# Mutating a nanobody against a Ferrimonas Hpt domain

The target is an Hpt domain-containing protein from Ferrimonas.

Target sequence: MAVILNETCIDNLAADAGEDLLGELITVFIDEMEHRQEQVREANVMGQYQELAHSIKGSALTFGADALAEIAKEIEHRSKDQDQEVTAKLPELELCLKQTREQYQNYLNKLP

Starting nanobody, numbered sequentially along the chain: QVQLQESGGGLVQAGGSLRLSCAASRSLSGMTFANWYRQPPGMQRELVATILSSGRLKYADSVKGRFTISRDRARNTVYLQMNSLKPEDTGVYYCNAFARDEEDGRFRIYWGQGTQVTVSS

In silico complex, binder last:
């Protein structure tokens, strides 16, 4: 089962970007996920699902949101293939976006 | 791929001003932050200024009140305005940015090649 928040990825991100900036990076990720959650609610065509999933996947992989990345990868793939059953996956994506935001907010609150 | 190029360095007398530019080869619409660093002769690279996508700015104590970081979104360029320059500001100035790579959607850190700033007394 993929984790919601992969601390090793976050540690690597902090090492690459600078420890002093980690809180700002996590904040940007949380804000993006909130924006994406709104976009998912409004999306209604395959091209929108594909574009949203592509963006969510890229951000999730960067920040270590592995569970979110897996769901986004599946939705991107199904949307590219014009698989109408992808719409049944959208509630799962929305839930994972919410859970991911909550876990990353908790992580942010614990930073020094 | 995004590439960063610094420009605007040169020789200037103490008390003078320079404006450094850090131009991106592609859009930085997904930019999270950009930094200016400097490497004085014989010393390690040090952080000078940060601009975040939120617009929040951070400065090293040694440059506060003298340097200003800014962004021109239309030109995909980050600037460092350096006023009241001192000989200790001499060094190679580098920019970096944390931005989304449009091909795979991942964020990456991009570095420029550096531009020399020399402040004579």
């Amino acid at each position: 089962m993929a984790v919601i928040l992969n601390e090793t990825c976050i540690d690597n991100l902090a090492a690459d970007a600078g420890e002093d900036l980690l809180g700002e990076l996590i904040t940007v990720f949380i804000d993006e996920m909130e924006h994406r959650q709104e976009q998912v609610r409004e999306a209604n065509v395959m091209g929108q699902y594909q574009e949203l999933a592509h963006s969510i996947k890229g951000s999730a992989l960067t920040f270590g949101a592995d569970a979110l990345a897996e769901i986004a990868k599946e939705i991107e793939h199904r949307s590219k293939d014009q698989d109408q059953e992808v719409t049944a996956k959208l509630p799962e994506l929305e839930l994972c976006l919410k859970q991911t935001r909550e876990q990353y907010q908790n992580y942010l609150n614990k930073l020094p | 791929q995004v590439q960063l190029q610094e420009s605007g360095g040169g020789l200037v007398q103490a008390g003078g001003s320079l404006r450094l530019s850090c131009a991106a080869s592609r859009s930085l619409s997904g930019m999270t932050f950009a930094n200016w660093y400097r490497q004085p002769p014989g010393m390690q690279r040090e952080l000078v200024a940060t601009i975040l996508s939120s617009g929040r700015l951070k400065y090293a104590d040694s440059v506060k009140g003298r340097f200003t970081i800014s962004r021109d979104r239309a030109r995909n360029t980050v600037y460092l305005q350096m006023n009241s320059l001192k000989p200790e500001d001499t060094g190679v100035y580098y920019c970096n940015a944390f931005a989304r790579d449009e091909e795979d959607g991942r964020f990456r850190i991009y570095w420029g090649q550096g531009t020399q700033v020399t402040v004579s007394s």

All structures and binding effects here are model predictions, and experiments might show something different.

## T50M/R100H

What happens with methionine in CDR2 and histidine in CDR3?

Prediction: affinity is lower, so the starting design remains the running best. M50 settles against target L21, which threonine only grazed. But R100 made a salt bridge with target E32 and hydrogen bonds to S59 and the S55 backbone, and the shorter, mostly neutral histidine keeps none of these. That loss probably outweighs the added packing.

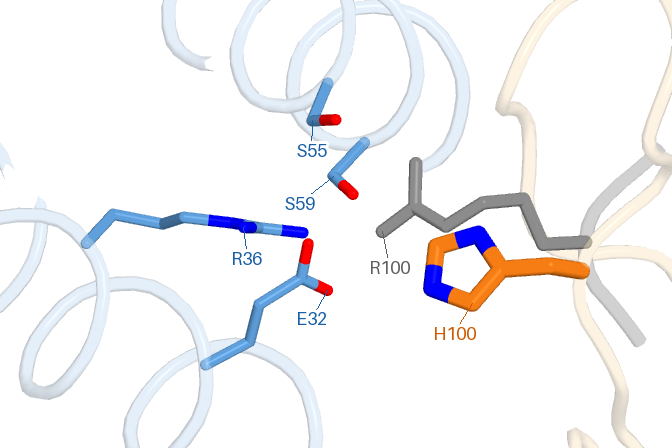
R100H near target E32, R36, S55 and S59, with the old side chain gray, the new one orange and target residues blue. Only one of the repeated predictions is pictured each time, with dashes for its possible hydrogen bonds; the text goes by what most predictions agree on, which may be fewer bonds.

## F33N/F107Q

Can polar amides replace phenylalanines in CDR1 and CDR3?

Prediction: the modelled interaction gets weaker, and the mutant has no reliable pose. F33 lay against target A17, L21 and L25, while F107 covered target S59, T62 and F63. Amides are likely poor partners for these largely nonpolar patches, though either mutation could be responsible.

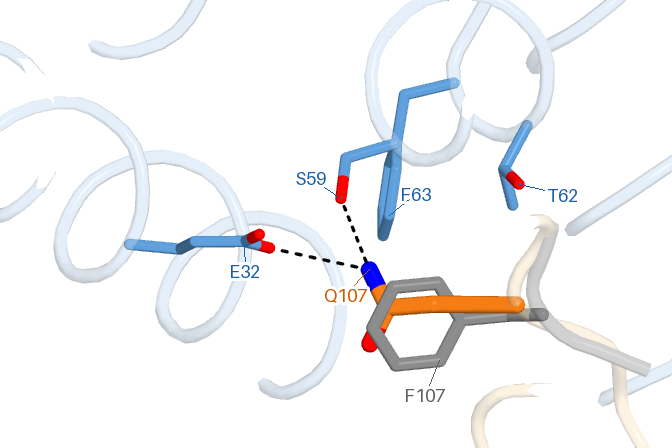
F107Q beside target E32, S59, T62 and F63.

## F33Y/L52F

How do tyrosine in CDR1 and phenylalanine in CDR2 compare?

Prediction: affinity is about the same, and neither mutation is kept. Y33 holds on to target L21 and L25 but loses A17. F52 still rests on target E24 and adds L21. Both rings seem tolerated, though a gain and a loss could be cancelling.

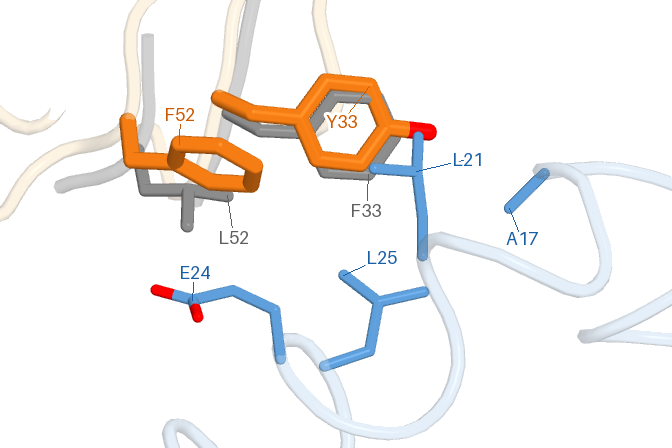
F33Y and L52F with target A17, L21, E24 and L25.

## L52K/R100Y

What about lysine in CDR2 with tyrosine in CDR3?

Prediction: this mutant scores below the running best. Lysine might in principle pair with target E24, where L52 rested, but no dependable pose emerges. Tyrosine cannot reproduce R100's salt bridge with target E32, which is one plausible cause.

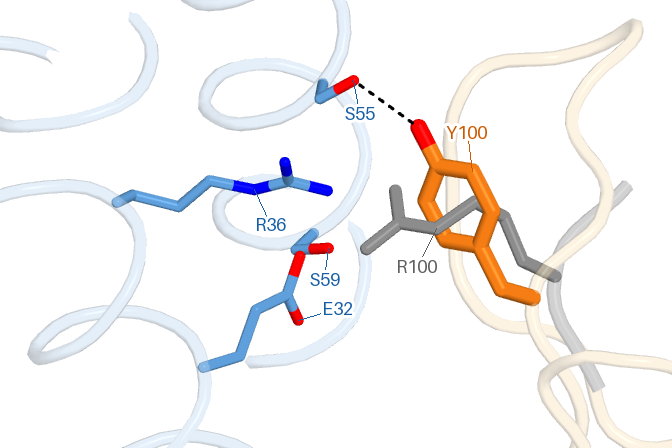
R100Y among target E32, R36, S55 and S59.

## L52Q/D104Y

Does the target suit glutamine in CDR2 and tyrosine in CDR3?

Prediction: affinity is lower, with the binding pose uncertain. Glutamine puts a polar group where leucine leaned on target E24. D104 only brushed target H54 and G58, so its contacts say little about what a bulky ring does there.

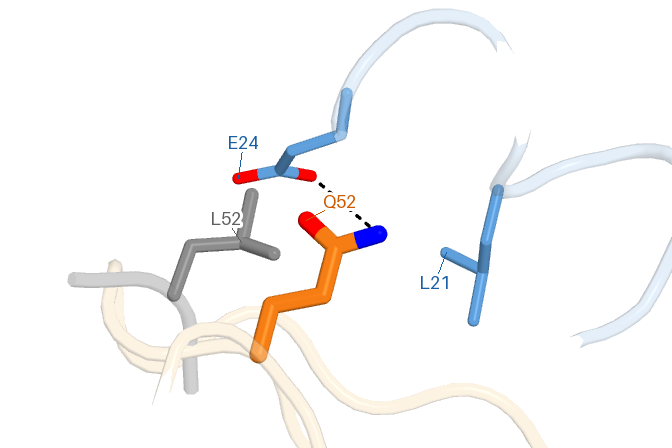
L52Q next to target L21 and E24.

## L52Y/R100S

What if CDR2 gains a ring while a CDR3 side chain shrinks?

Prediction: the modelled interaction is weaker, and the nanobody cannot be placed with confidence. Serine lacks the reach and charge that R100 offered target E32. Since the similar F52 appeared tolerated beside target E24, R100S is the likelier cause.

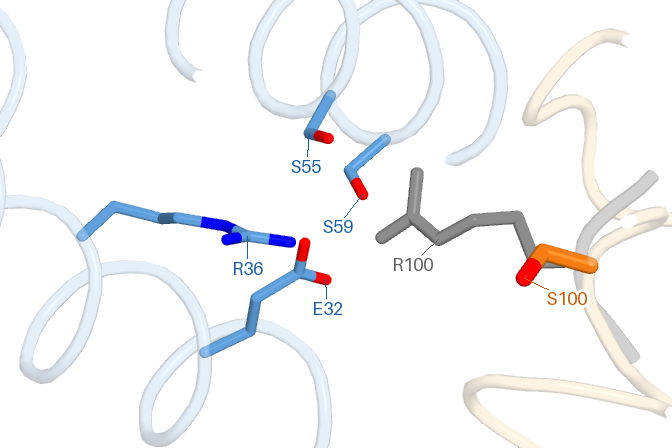
R100S, laid onto the earlier design's pose, with target E32, R36, S55 and S59.

## R100Y/F107Y

How does CDR3 fare with a pair of new tyrosines?

Prediction: it scores below the running best, without a trustworthy pose. Y107 retains the kind of ring that covered target S59, T62 and F63, whereas Y100 removes the charge facing target E32. The latter looks more disruptive, although the pair does not separate them.

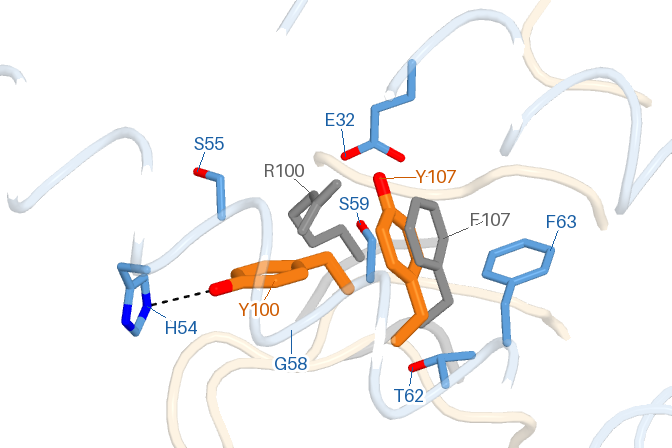
F107Y and R100Y with target E32, H54, S55, G58, S59, T62 and F63.

## R56N/F98Y

What do asparagine in CDR2 and an extra hydroxyl in CDR3 do?

Prediction: affinity falls, and the pose is unresolved. Asparagine cannot make R56's salt bridge with target E24. F98 sat among target L13, L25 and F63, a greasy patch where a hydroxyl may find no hydrogen-bond partner. Either change could matter.

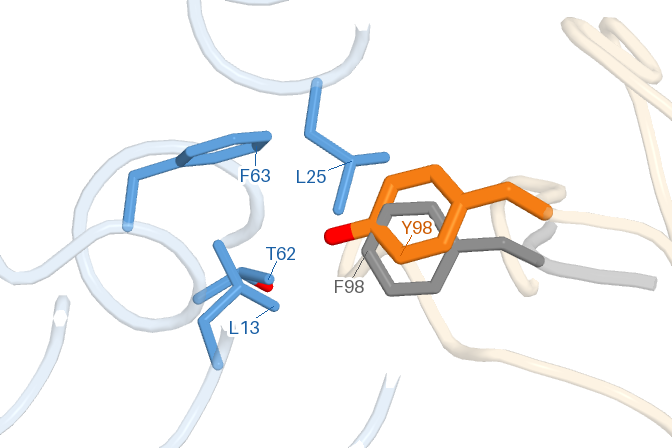
F98Y beside target L13, L25, T62 and F63.

## L52I/K58N

Can CDR2 take isoleucine and asparagine together?

Prediction: the modelled interaction weakens, and no convincing pose appears. Both original residues met target E24, L52 by packing and K58 through a salt bridge. Asparagine removes the charge and isoleucine branches closer to the backbone, so both may disturb the fit.

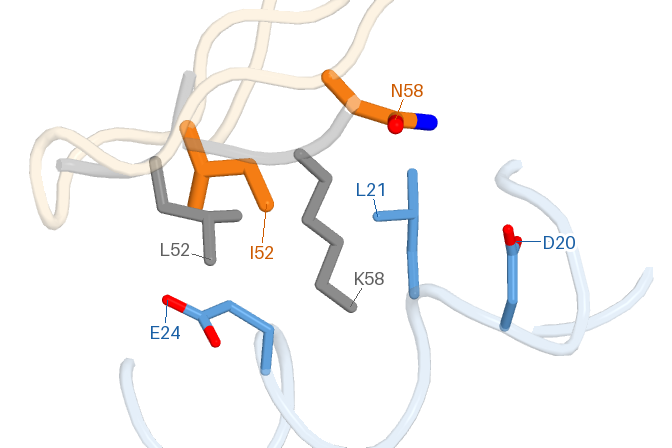
K58N and L52I near target D20, L21 and E24.

## K58R/F107W

What comes of larger relatives in CDR2 and CDR3?

Prediction: the mutant scores level with the starting design, which stays the running best. R58 keeps its charge yet loses the salt bridge to target E24, only skimming D20 and L21. W107 preserves the phenylalanine's contacts, reaches target V28 and hydrogen bonds to E32 and S59. The effects may offset each other.

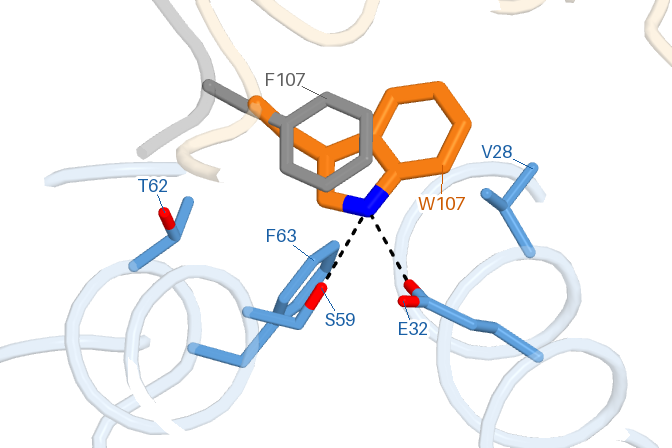
F107W with target V28, E32, S59, T62 and F63.

## G105A/F107Y

What follows from adding a methyl and a hydroxyl to CDR3?

Prediction: affinity is higher, and both mutations enter the running best. A105 rests on target H54 and S55, where glycine made little contact. Y107 keeps the ring's packing and the backbone hydrogen bond to target T62, while adding V28 and a hydrogen bond to E32. Framework Y37 also gains a hydrogen bond to the backbone of target A17.

Either mutation may contribute. Seeing Y107 in this mutant also suggests that R100Y was the problem in their earlier pairing.

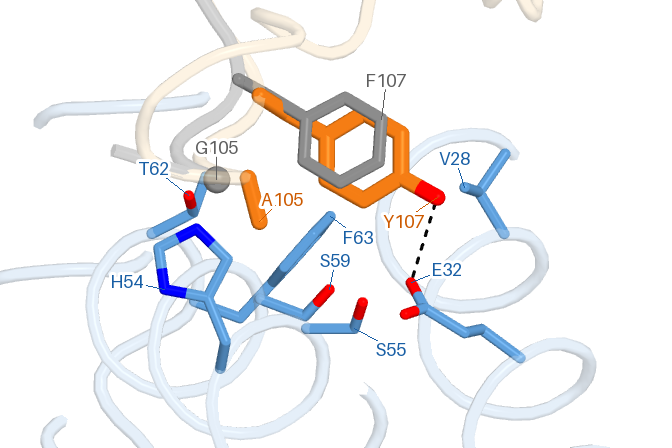
F107Y and G105A with target V28, E32, H54, S55, S59, T62 and F63.

## R100Y/I109F

Where do aromatic rings at CDR3 positions 100 and 109 lead?

Prediction: the modelled interaction gets weaker, so G105A/F107Y remains the running best. F109 trades target D16 for L13 and L25 while keeping A17, but Y100 gives up arginine's polar network and merely grazes target R36. The pose shifts, and although some contacts form elsewhere, binder K58 loses its salt bridge to target E24. Every mutant lacking R100 has scored lower, which points to that loss.

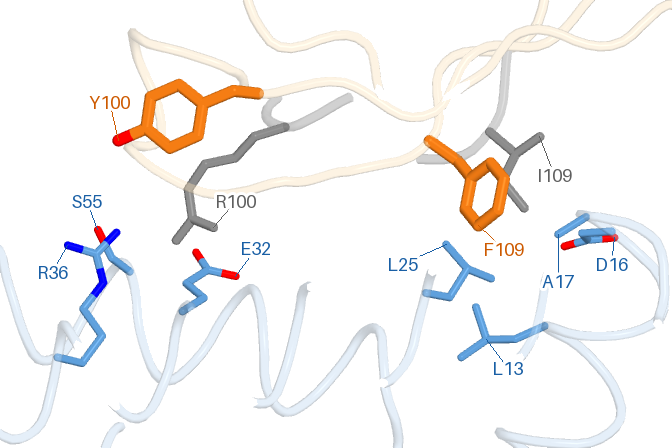
I109F and R100Y with target L13, D16, A17, L25, E32, R36 and S55.

## D104T/Y107R

How does CDR3 respond to threonine and arginine?

Prediction: affinity is far lower, and no credible pose is found. Arginine could in principle pair with target E32, but it replaces a ring that fitted against V28, S59, T62 and F63. Losing that ring probably matters more than changing D104, which had little contact.

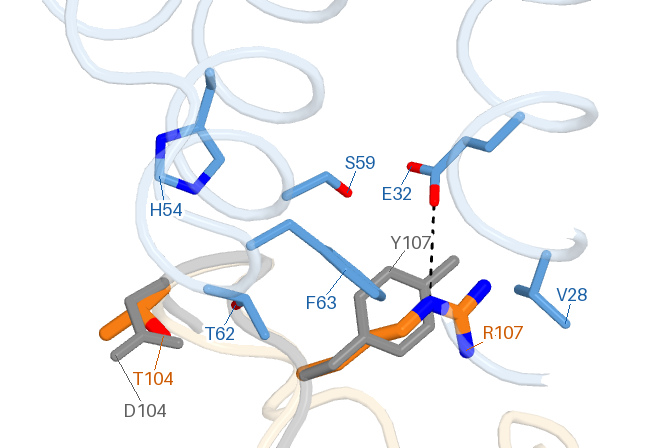
Y107R and D104T with target V28, E32, H54, S59, T62 and F63.

## N96Y/D104E

What is the effect of tyrosine and a longer acid in CDR3?

Prediction: the mutant scores below the running best. Y96 reaches target L21, and E104 stays as peripheral as aspartate. Elsewhere, binder M31 gains contact with target E32, but binder T32 leaves target V28 and binder Y37 loses its hydrogen bond to target A17. The new ring may be nudging its neighbors out of place.

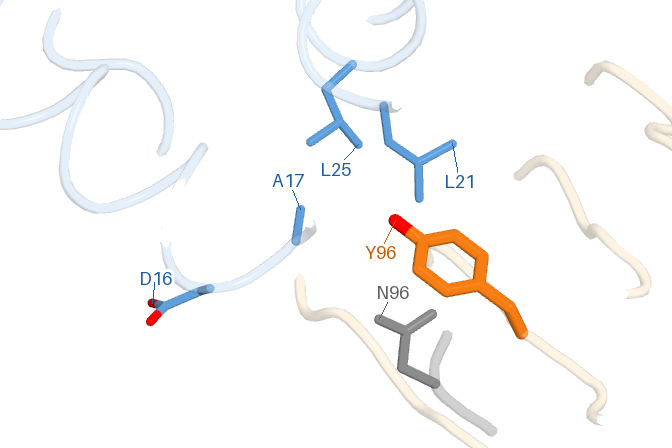
N96Y near target D16, A17, L21 and L25.

## F33I/I109F

What if CDR1 and CDR3 swap a phenylalanine and an isoleucine?

Prediction: the modelled interaction gets stronger, and both mutations are carried forward. I33 keeps target V28 and meets E24, but withdraws from L21 and L25. F109 keeps target A17 and takes up L25 in place of D16, while binder Y107 loses its packing against target T62. The smaller residue may make room for the new ring, so the two could work as a pair.

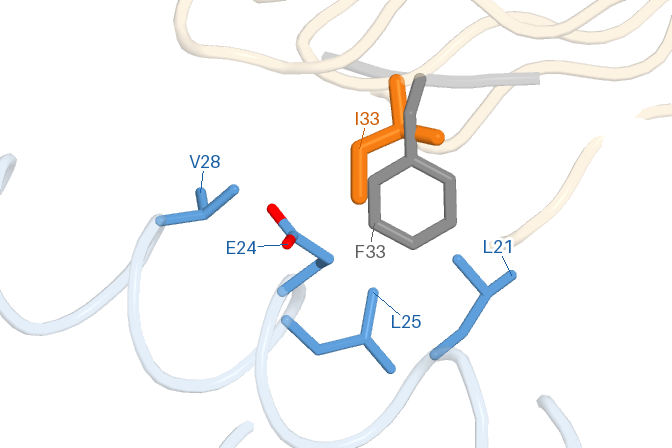
F33I beside target L21, E24, L25 and V28.

## D104H/Y107F

How do histidine and a return to phenylalanine play out in CDR3?

Prediction: affinity is lower, and the running best stands. F107 still engages target T62 but loses the hydrogen bond to E32 and the packing on V28 and F63. H104 remains marginal, while binder E103 and A105 lose contacts with target H54 and S55, respectively. This suggests the hydroxyl helps seat the loop, though histidine may share responsibility.

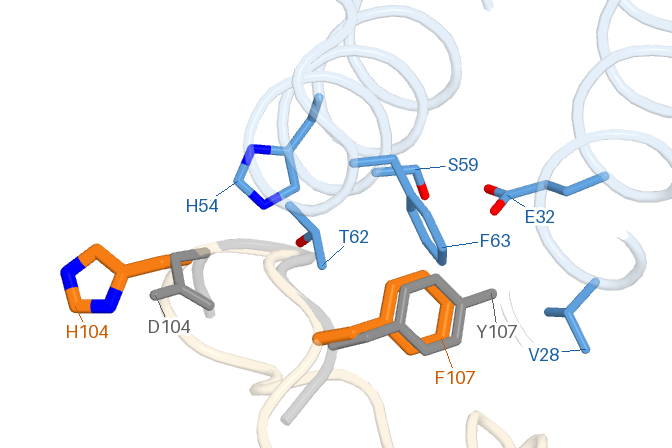
Y107F and D104H with target V28, E32, H54, S59, T62 and F63.

## M31I/R56Y

What changes with isoleucine in CDR1 and tyrosine in CDR2?

Prediction: this mutant scores above the running best and replaces it. Neither residue at position 31 makes lasting contact with the target. Y56 exchanges a salt bridge with target E24 for a hydrogen bond and packing against the same residue. Binder L47 gains target D20 and L21, and binder T50 gains L21, although binder I33, A105 and Y107 each give up some packing. The contacts make R56Y the likelier contributor, but an indirect effect of M31I is possible.

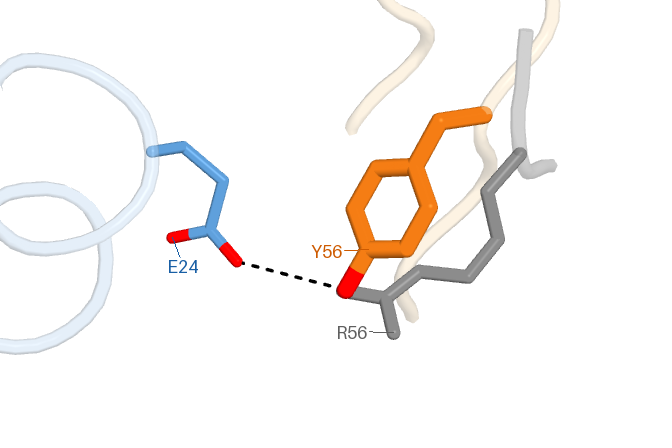
R56Y next to target E24.

## D104E/F109H

What do glutamate and histidine bring to CDR3?

Prediction: the modelled interaction is far weaker, and neither mutation is kept. The nanobody adopts a different pose, with E104 making no steady contact. F109 had spread over target D16, A17, L21 and L25. H109 stays by the first two and hydrogen bonds to the D16 backbone, but loses both leucines, probably because its smaller, polar ring suits them poorly.

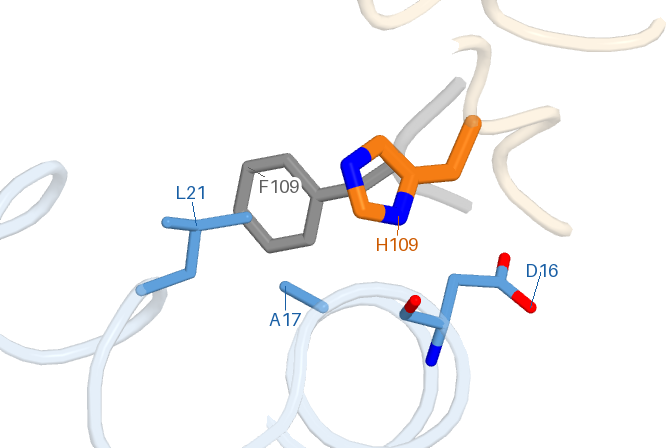
F109H with target D16, A17 and L21, the old binder laid onto the new pose.

## The resulting design

The best design overall carries M31I/F33I/R56Y/G105A/F107Y/I109F. Its predicted affinity is far higher than the starting nanobody's, and its interface is modelled with confidence.

Final sequence: QVQLQESGGGLVQAGGSLRLSCAASRSLSGITIANWYRQPPGMQRELVATILSSGYLKYADSVKGRFTISRDRARNTVYLQMNSLKPEDTGVYYCNAFARDEEDARYRFYWGQGTQVTVSS

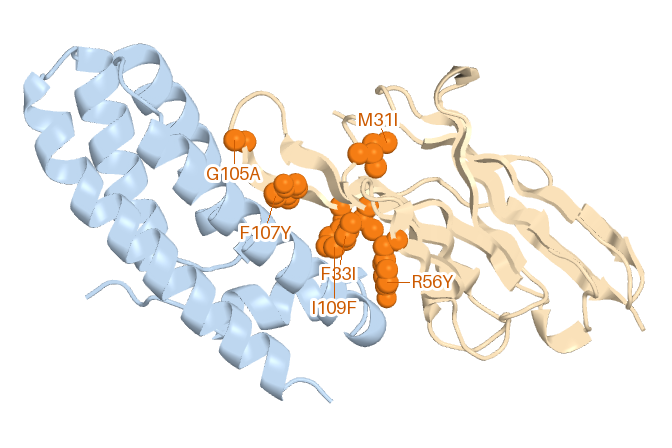
The final complex, with the target pale blue, the binder pale orange and side chains that differ from the start as orange spheres.

## What this target wants from a binder

The predictions favor nonpolar side chains across the target's helical patch of A17, L21, L25, V28 and F63. Binder F98 and F109 supply rings, the smaller I33 covers target V28, and binder Y37, L47 and T50 extend the contact around target A17 and L21.

Near target E32, they favor arginine at binder position 100 for its reach and charge, despite nearby target R36. Binder position 107 suits an aromatic ring that can also donate a hydrogen bond, as tyrosine does. The small A105 fits against target H54.

Around target E24, the preferred binder combination is a nonpolar residue at 52, tyrosine at 56 and lysine at 58, which together provide packing, hydrogen bonding and a salt bridge.

The predictions discourage replacing binder R100, losing the ring at 107, or making 33, 98 or 109 markedly more polar. No mutant altering D104 improved predicted binding either. Because all mutations came in pairs, these preferences for single positions remain inferences.